Mutating a minibinder against FlgN

The target was the FlgN protein of Caminicella sporogenes: MSDYINDLLRDLSNIIEKKHFYIKEILRLTEKQKRLIKLEKINVLLKQIQLKEEYIKLIEILDMEFNNKEHELCKKLGLQRLDEISEEKHPKIKTINIIKDNIINTLRKIKSIDDKNIVDMTENIHEVKNKIKDIRQSKKISNAYASYKHQVTSIFFDRKK

The starting design was an 81-residue minibinder: DEEEARKELLKLLIALLEELKEVKEDKDDDDDGEEIDELLEIVKFLVRFFAFLVGTRKLIRKMKKEDEDDEDDDDDDDDDD

Predicted complex (target, then binder):
């Protein structure tokens, strides 16, 4: 009984530590991305987004594992929620709760940086829209000029009779 | 309305993808191809960036829900530094 509870607590601690590591990696990539947004190295930015997406998938798996073990621990202790567990009786709960708080703070920082990047991204979107407009106008002018040139050539043929 | 702004940006990005696809189909030479390809990569990055924001917000909502069952979760999206 006690050894199994200690095993569950160890497993919960290991899971939340892995989650914290993955979230810190997402923050690192997000901070690097902030510096890169106004640069022409889009393939680096794409790779960074792909890495962040991979970390999110890993975190989702860890969340499912954490929830399952949390439920089993609470069932063994006759409790409904993890926060009902006495930190005095189970000191590892204090460590787990500290890491959970650190994760929340890190996620808020990631969100804050990404929200500010939306402003810069909106500027990039407008630049792309303007470049597409310029390409379409240039093609439209070129087509009109080609049509006009053909018409003028046809007139000159008639004059050479 | 923050959600509405995100929806408007996503609609704009989708429209830009369709415009770039159309412009690429209309050209036959290589002069514009590199610029169009660069613009396509930029729009692809922007689409994935906005998709990633959904994942990050989902994680934050999960952590606040486990922390609570209080209603303050809705306010945290506005109160970030």
């Amino acid at each position: 009984m006690s050894d199994y509870i200690n095993d569950l607590l160890r497993d919960l601690s290991n899971i939340i530590e892995k989650k914290h590591f993955y979230i810190k990696e997402i923050l690192r990539l997000t901070e690097k991305q902030k510096r890169l947004i106004k640069l022409e190295k889009i393939n680096v930015l794409l790779k960074q987004i792909q890495l962040k997406e991979e970390y999110i998938k890993l975190i989702e798996i860890l969340d499912m594992e954490f929830n399952n073990k949390e439920h089993e621990l609470c069932k063994k202790l006759g409790l409904q929620r993890l926060d009902e567990i006495s930190e005095e009786k189970h000191p590892k709960i204090k460590t787990i709760n500290i890491i959970k708080d650190n994760i929340i703070n890190t996620l808020r920082k990631i969100k804050s940086i990404d929200d500010k990047n939306i402003v810069d991204m909106t500027e990039n979107i407008h630049e792309v829209k303007n470049k597409i407009k310029d390409i379409r106008q240039s093609k439209k002018i070129s087509n009109a000029y080609a049509s006009y040139k053909h018409q003028v050539t046809s007139i000159f043929f008639d004059r050479k009779k | 309305d923050e959600e509405e702004a995100r929806k408007e940006l996503l609609k704009l990005l989708i429209a830009l993808l369709e415009e770039l696809k159309e412009v690429k189909e209309d050209k036959d030479d290589d002069d514009d191809g590199e610029e169009i390809d660069e613009l396509l990569e930029i729009v692809k990055f922007l689409v994935r960036f906005f998709a990633f924001l959904v994942g990050t917000r989902k994680l934050i909502r999960k952590m606040k829900k486990e922390d609570e069952d209080d209603e303050d979760d809705d306010d945290d999206d506005d109160d970030d530094d």

The site was largely helical. Binder helix 1 lay along the target from I125 to K139, while helix 2 crossed hydrophobic target residues such as I49, L107 and M121, interspersed with charged ones. All structures and effects described here came from computation, not experiment. Each variant was compared with its parent, the best design up to that point.

After F49W/M63R, the binder was predicted to bind more loosely. F49 had rested against target I49, D114, I118 and M121, and M63 against target K100, I103 and I104. The variant could not be placed reliably. An oversized ring or a charge among isoleucines may have been responsible, and the starting design remained the parent.

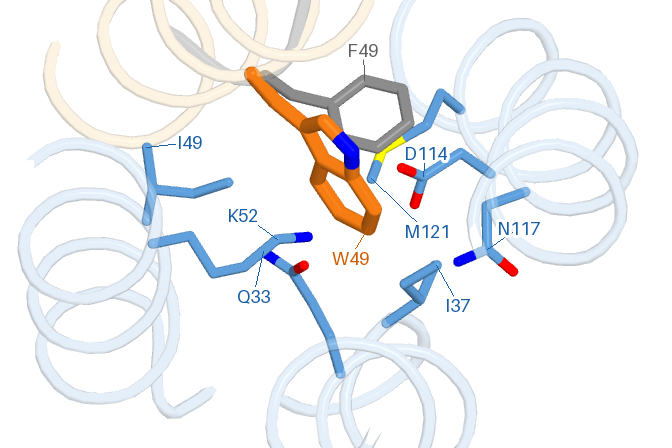
F49W laid onto the parent's pose near target I49, D114 and M121, with the old side chain gray, the new one orange and target residues blue. These views use one predicted model apiece and draw its polar contacts as dashes; the text counts only contacts that most of the models share.

In predicted binding, the I42K/D67R variant was improved, and it became the parent. Binder D67 had sat near another acid, target D101. Arginine formed a salt bridge there and also reached target N97, K100 and I104. Binder position 42 traded target I42 for V128, bringing its new positive charge near target K131. Turning repulsion into attraction at 67 seemed the likelier benefit, though neither mutation was tested alone.

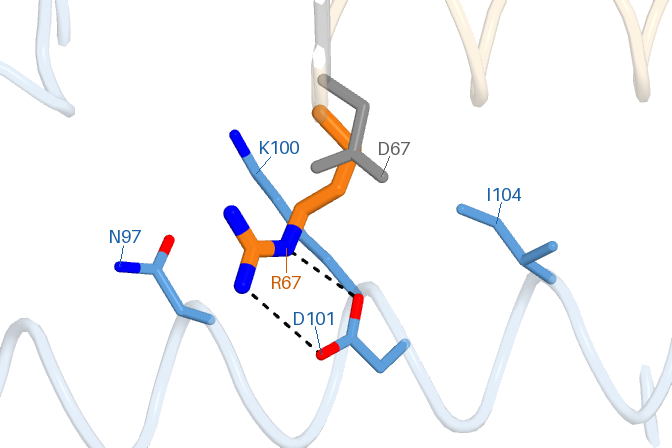
D67R with target N97, K100, D101 and I104.

The L16N/L46H change helped modelled binding and was carried forward. N16 kept the leucine's contacts with target K129 and I132 and added a hydrogen bond to the backbone of target I125, which a leucine side chain cannot make. Position 46 stayed against target M121 while shifting from target N124 to I125. Together these may have outweighed the loss of binder E19's salt bridge to target R136.

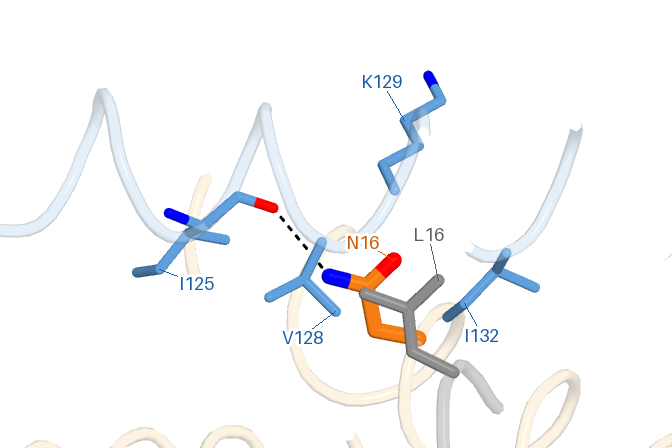
L16N with target I125, V128, K129 and I132.

The E68L/D75T variant was expected to associate about as readily as the parent, which was retained. Leucine gave up the salt bridge from binder E68 to target R81, but also removed a negative charge near target D83, so the effects may have cancelled. Binder D75 had only grazed target K111, and threonine found no lasting partner.

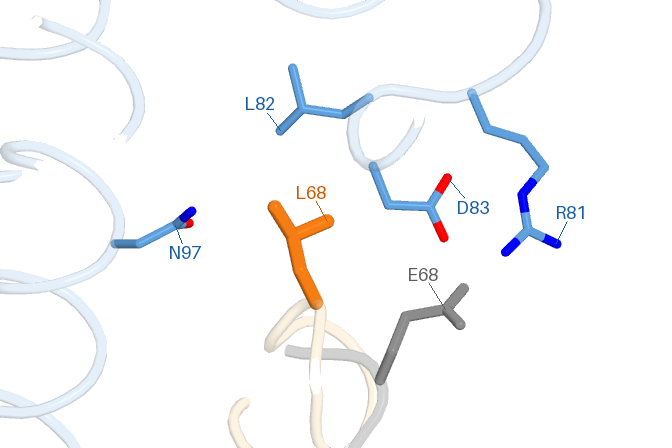
E68L with target R81, L82, D83 and N97.

With D29Y/D81W, the binder held the target more loosely in the prediction. Y29 lay against target K139, which the aspartate had only brushed, and binder position 81 had no stable contact before or after. These contacts did not explain the decline.

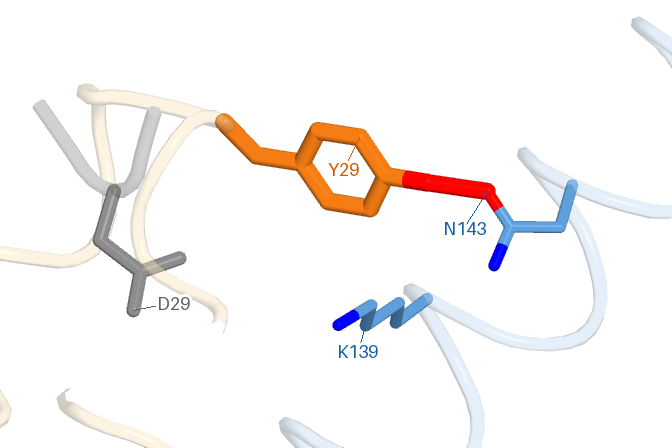
D29Y near target K139 and N143, with the old binder laid onto the new pose.

After L39K/E68I, predicted binding was far weaker. L39 had nestled against target V128 and K131, E68 had paired with target R81, and the variant had no dependable placement. Since a hydrophobic residue at 68 had been tolerated earlier, suspicion fell on K39, which would put a positive charge beside target K131.

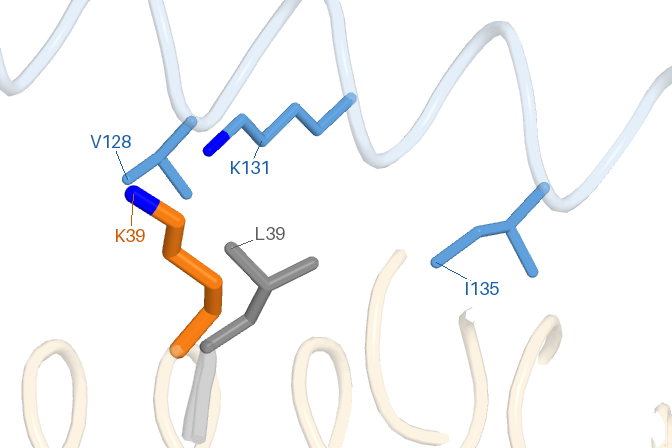
L39K laid onto the parent's pose near target V128, K131 and I135.

In modelled binding, the L20I/L39F variant was severely impaired. The leucines had covered target I132 from position 20 and target V128 and K131 from position 39, and again no reliable arrangement emerged. Both replacements were hydrophobic, which suggested a problem of shape: isoleucine branches closer to the backbone, and phenylalanine is bulkier.

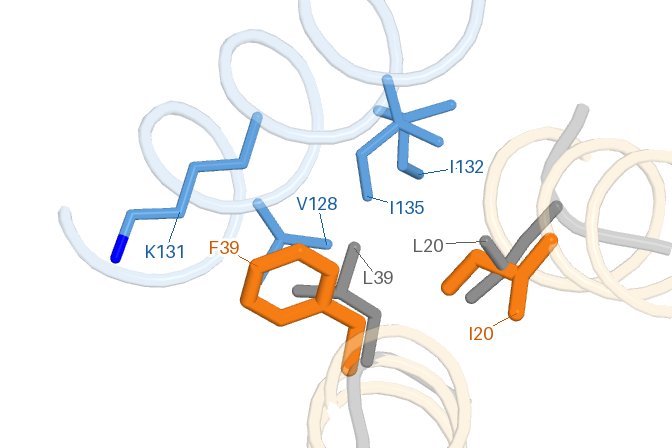
L20I and L39F with target V128, K131, I132 and I135.

The V43L/I60L change hurt predicted binding. L43 made fuller contact with target V128, while position 60 kept target L107 and R108 but exchanged K111 for I104. Binder E68 also lost its packing against target R81. The altered fit may have cost more than the added contact returned.

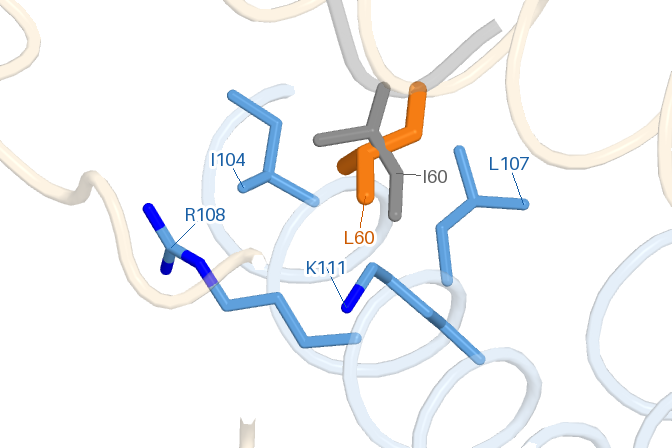
I60L with target I104, L107, R108 and K111.

The L12I/R48Q variant was expected to associate less readily than the parent. L12 had spanned target I125, H126 and K129, whereas isoleucine reached only I125. Uncharged Q48 lost the arginine's salt bridge to target E53 and most of its contact with target I49. Either loss could have accounted for the result.

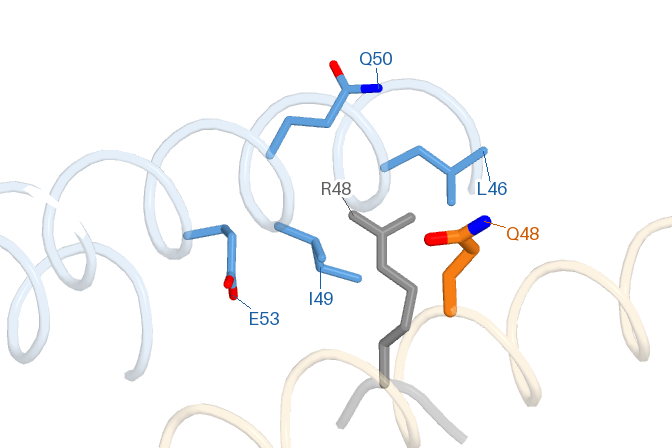
R48Q with target L46, I49, Q50 and E53.

With E22Q/L53F, the computed hold on the target was looser. Q22 gave up the salt bridge to target R136, while F53 met the same target residues as leucine, D114 and I118. The larger ring thus found no new partner, and a bridge regained between binder E19 and target R136 was apparently not enough to compensate.

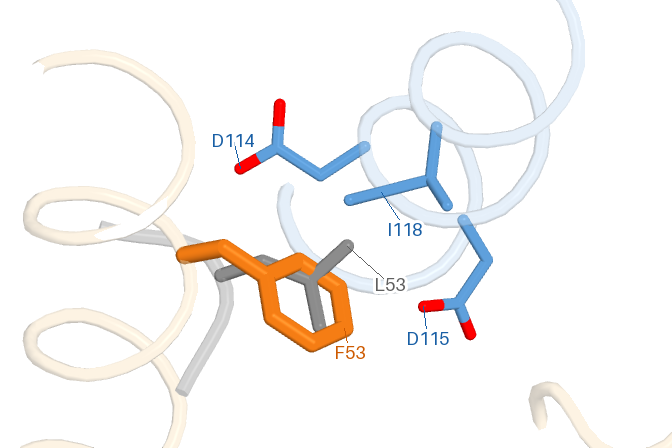
L53F with target D114, D115 and I118.

After K44D/R57G, the binder was predicted to bind much as before, and the parent was kept. D44 made closer contact with target L46. Glycine removed R57's salt bridge to target D115, but also its positive charge beside target K111. That trade, along with a new bridge from binder R6 to target D115, may have evened things out.

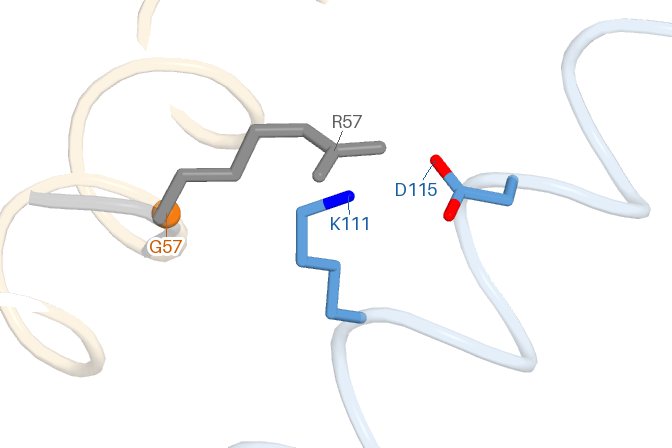
R57G with target K111 and D115.

In computed binding, the V23L/D32L variant was improved, and it became the parent. L23 kept the valine's packing against target R136 and K139 and added I135, although a backbone hydrogen bond to K139 was lost. L32 settled against target I135 and K139, which the aspartate had only skimmed. The two leucines probably covered the isoleucine and the hydrocarbon stem of the lysine more fully.

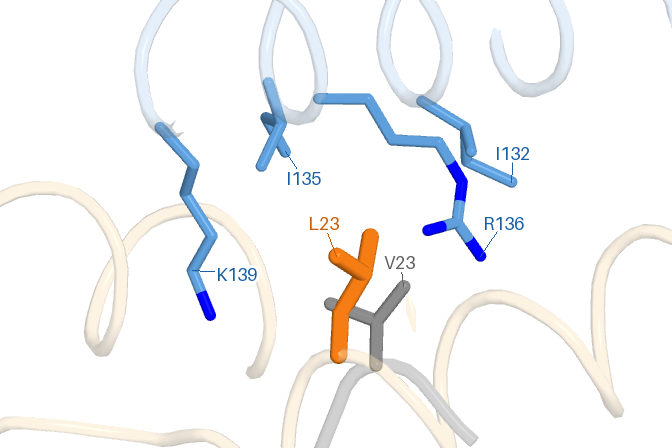
V23L with target I132, I135, R136 and K139.

The E35V/I36M change hurt predicted binding badly. Both original side chains had leaned on target I135, and both replacements scarcely reached it. Binder E68 also lost its bridge to target R81. The result suggested again that covering target I135 mattered, without separating the two mutations.

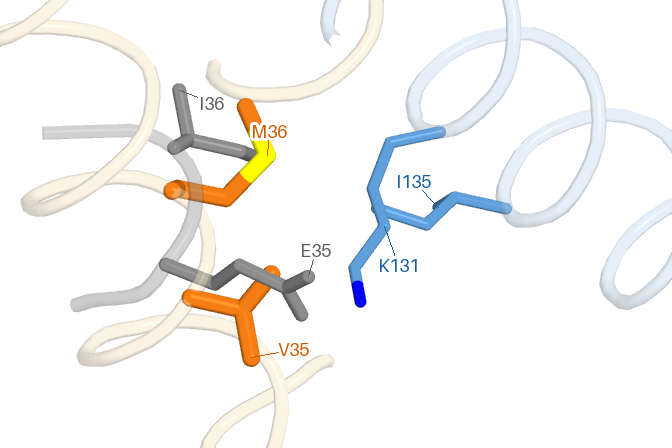
E35V and I36M with target K131 and I135.

The R6N/L12A variant was expected to associate less readily than the parent. Position 6 made only marginal contact with target I118 in either form. Alanine at 12, however, lost target H126 and K129 and hardly reached I125. As with L12I, the reduced reach was a plausible cause.

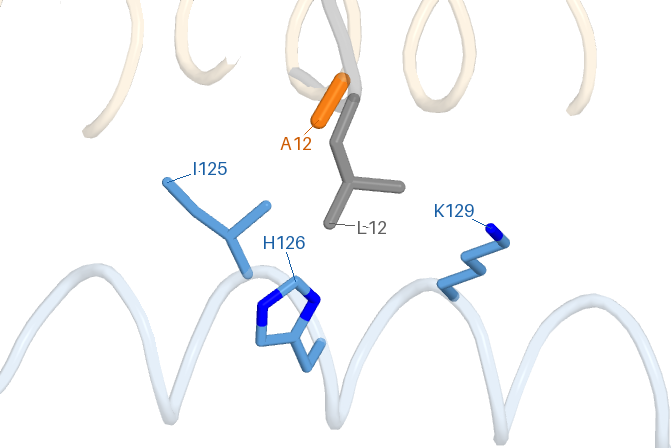
L12A with target I125, H126 and K129.

With K42S/F52V, the binder was modelled to hold the target about as well as the parent, which stayed in place. Serine shed both a salt bridge to target E40 and a like charge near target K131, perhaps an even exchange. V52 lost the ring's contact with target I26, but kept target I49, K52 and I56 and added E53.

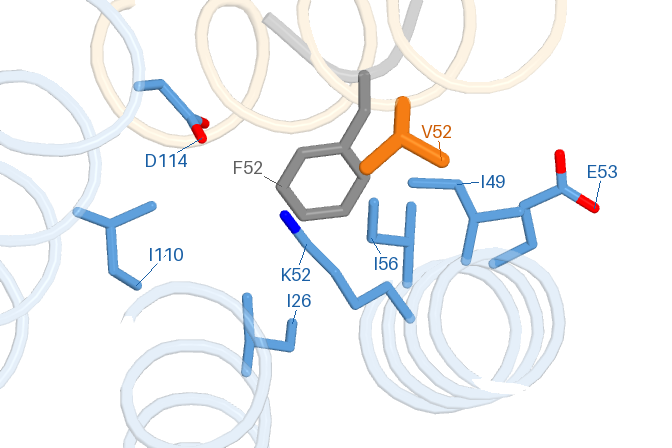
F52V with target I26, I49, K52, E53 and I56.

In predicted binding, the I36M/K64M variant was impaired. M36 still lay against target I135, and M64 replaced a like charge near target R108 with packing against target I104, L107 and R108. These local contacts did not explain the outcome, although both variants containing I36M had fared worse.

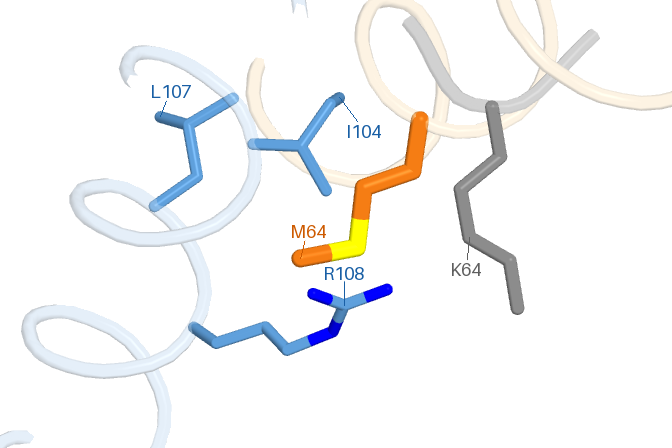
K64M with target I104, L107 and R108.

The best design combined L16N/V23L/D32L/I42K/L46H/D67R and was predicted to bind far better than the start: DEEEARKELLKLLIANLEELKELKEDKDDDDLGEEIDELLEKVKFHVRFFAFLVGTRKLIRKMKKEREDDEDDDDDDDDDD

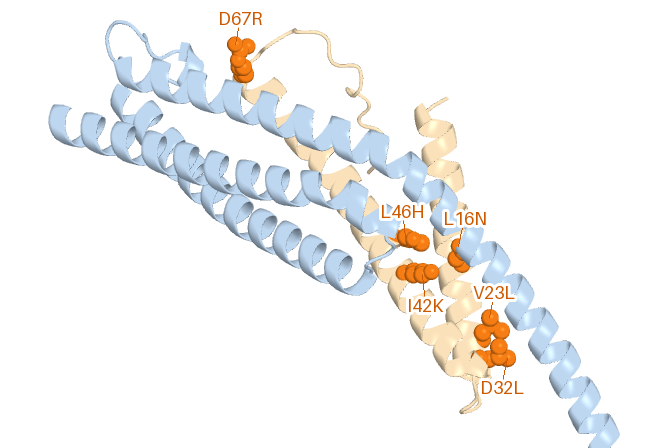
The final complex, with the target pale blue, the binder pale orange and side chains that differ from the start as orange spheres.

Overall, the predictions favored close-fitting aliphatic side chains along target I125 to K139: binder leucines at 12, 20, 23, 32 and 39, with E35 and I36 also covering target I135. They favored polar groups with a partner, namely binder N16 at the backbone of target I125, E22 at target R136, R48 at target E53 and R67 at target D101. Binder F45, H46 and F49 supplied rings around target M121, and binder I60 and M63 continued the hydrophobic face. Because mutations came in pairs, these individual preferences remained inferences.

The predictions disfavored variants with charge or extra bulk at binder position 39, less reach at 12, methionine at 36, or glutamine in place of the charges at 22 and 48. Variants that removed salt bridges at 42, 57 or 68, each also near a like charge, could break even, so a charged residue was best judged by all of its neighbors.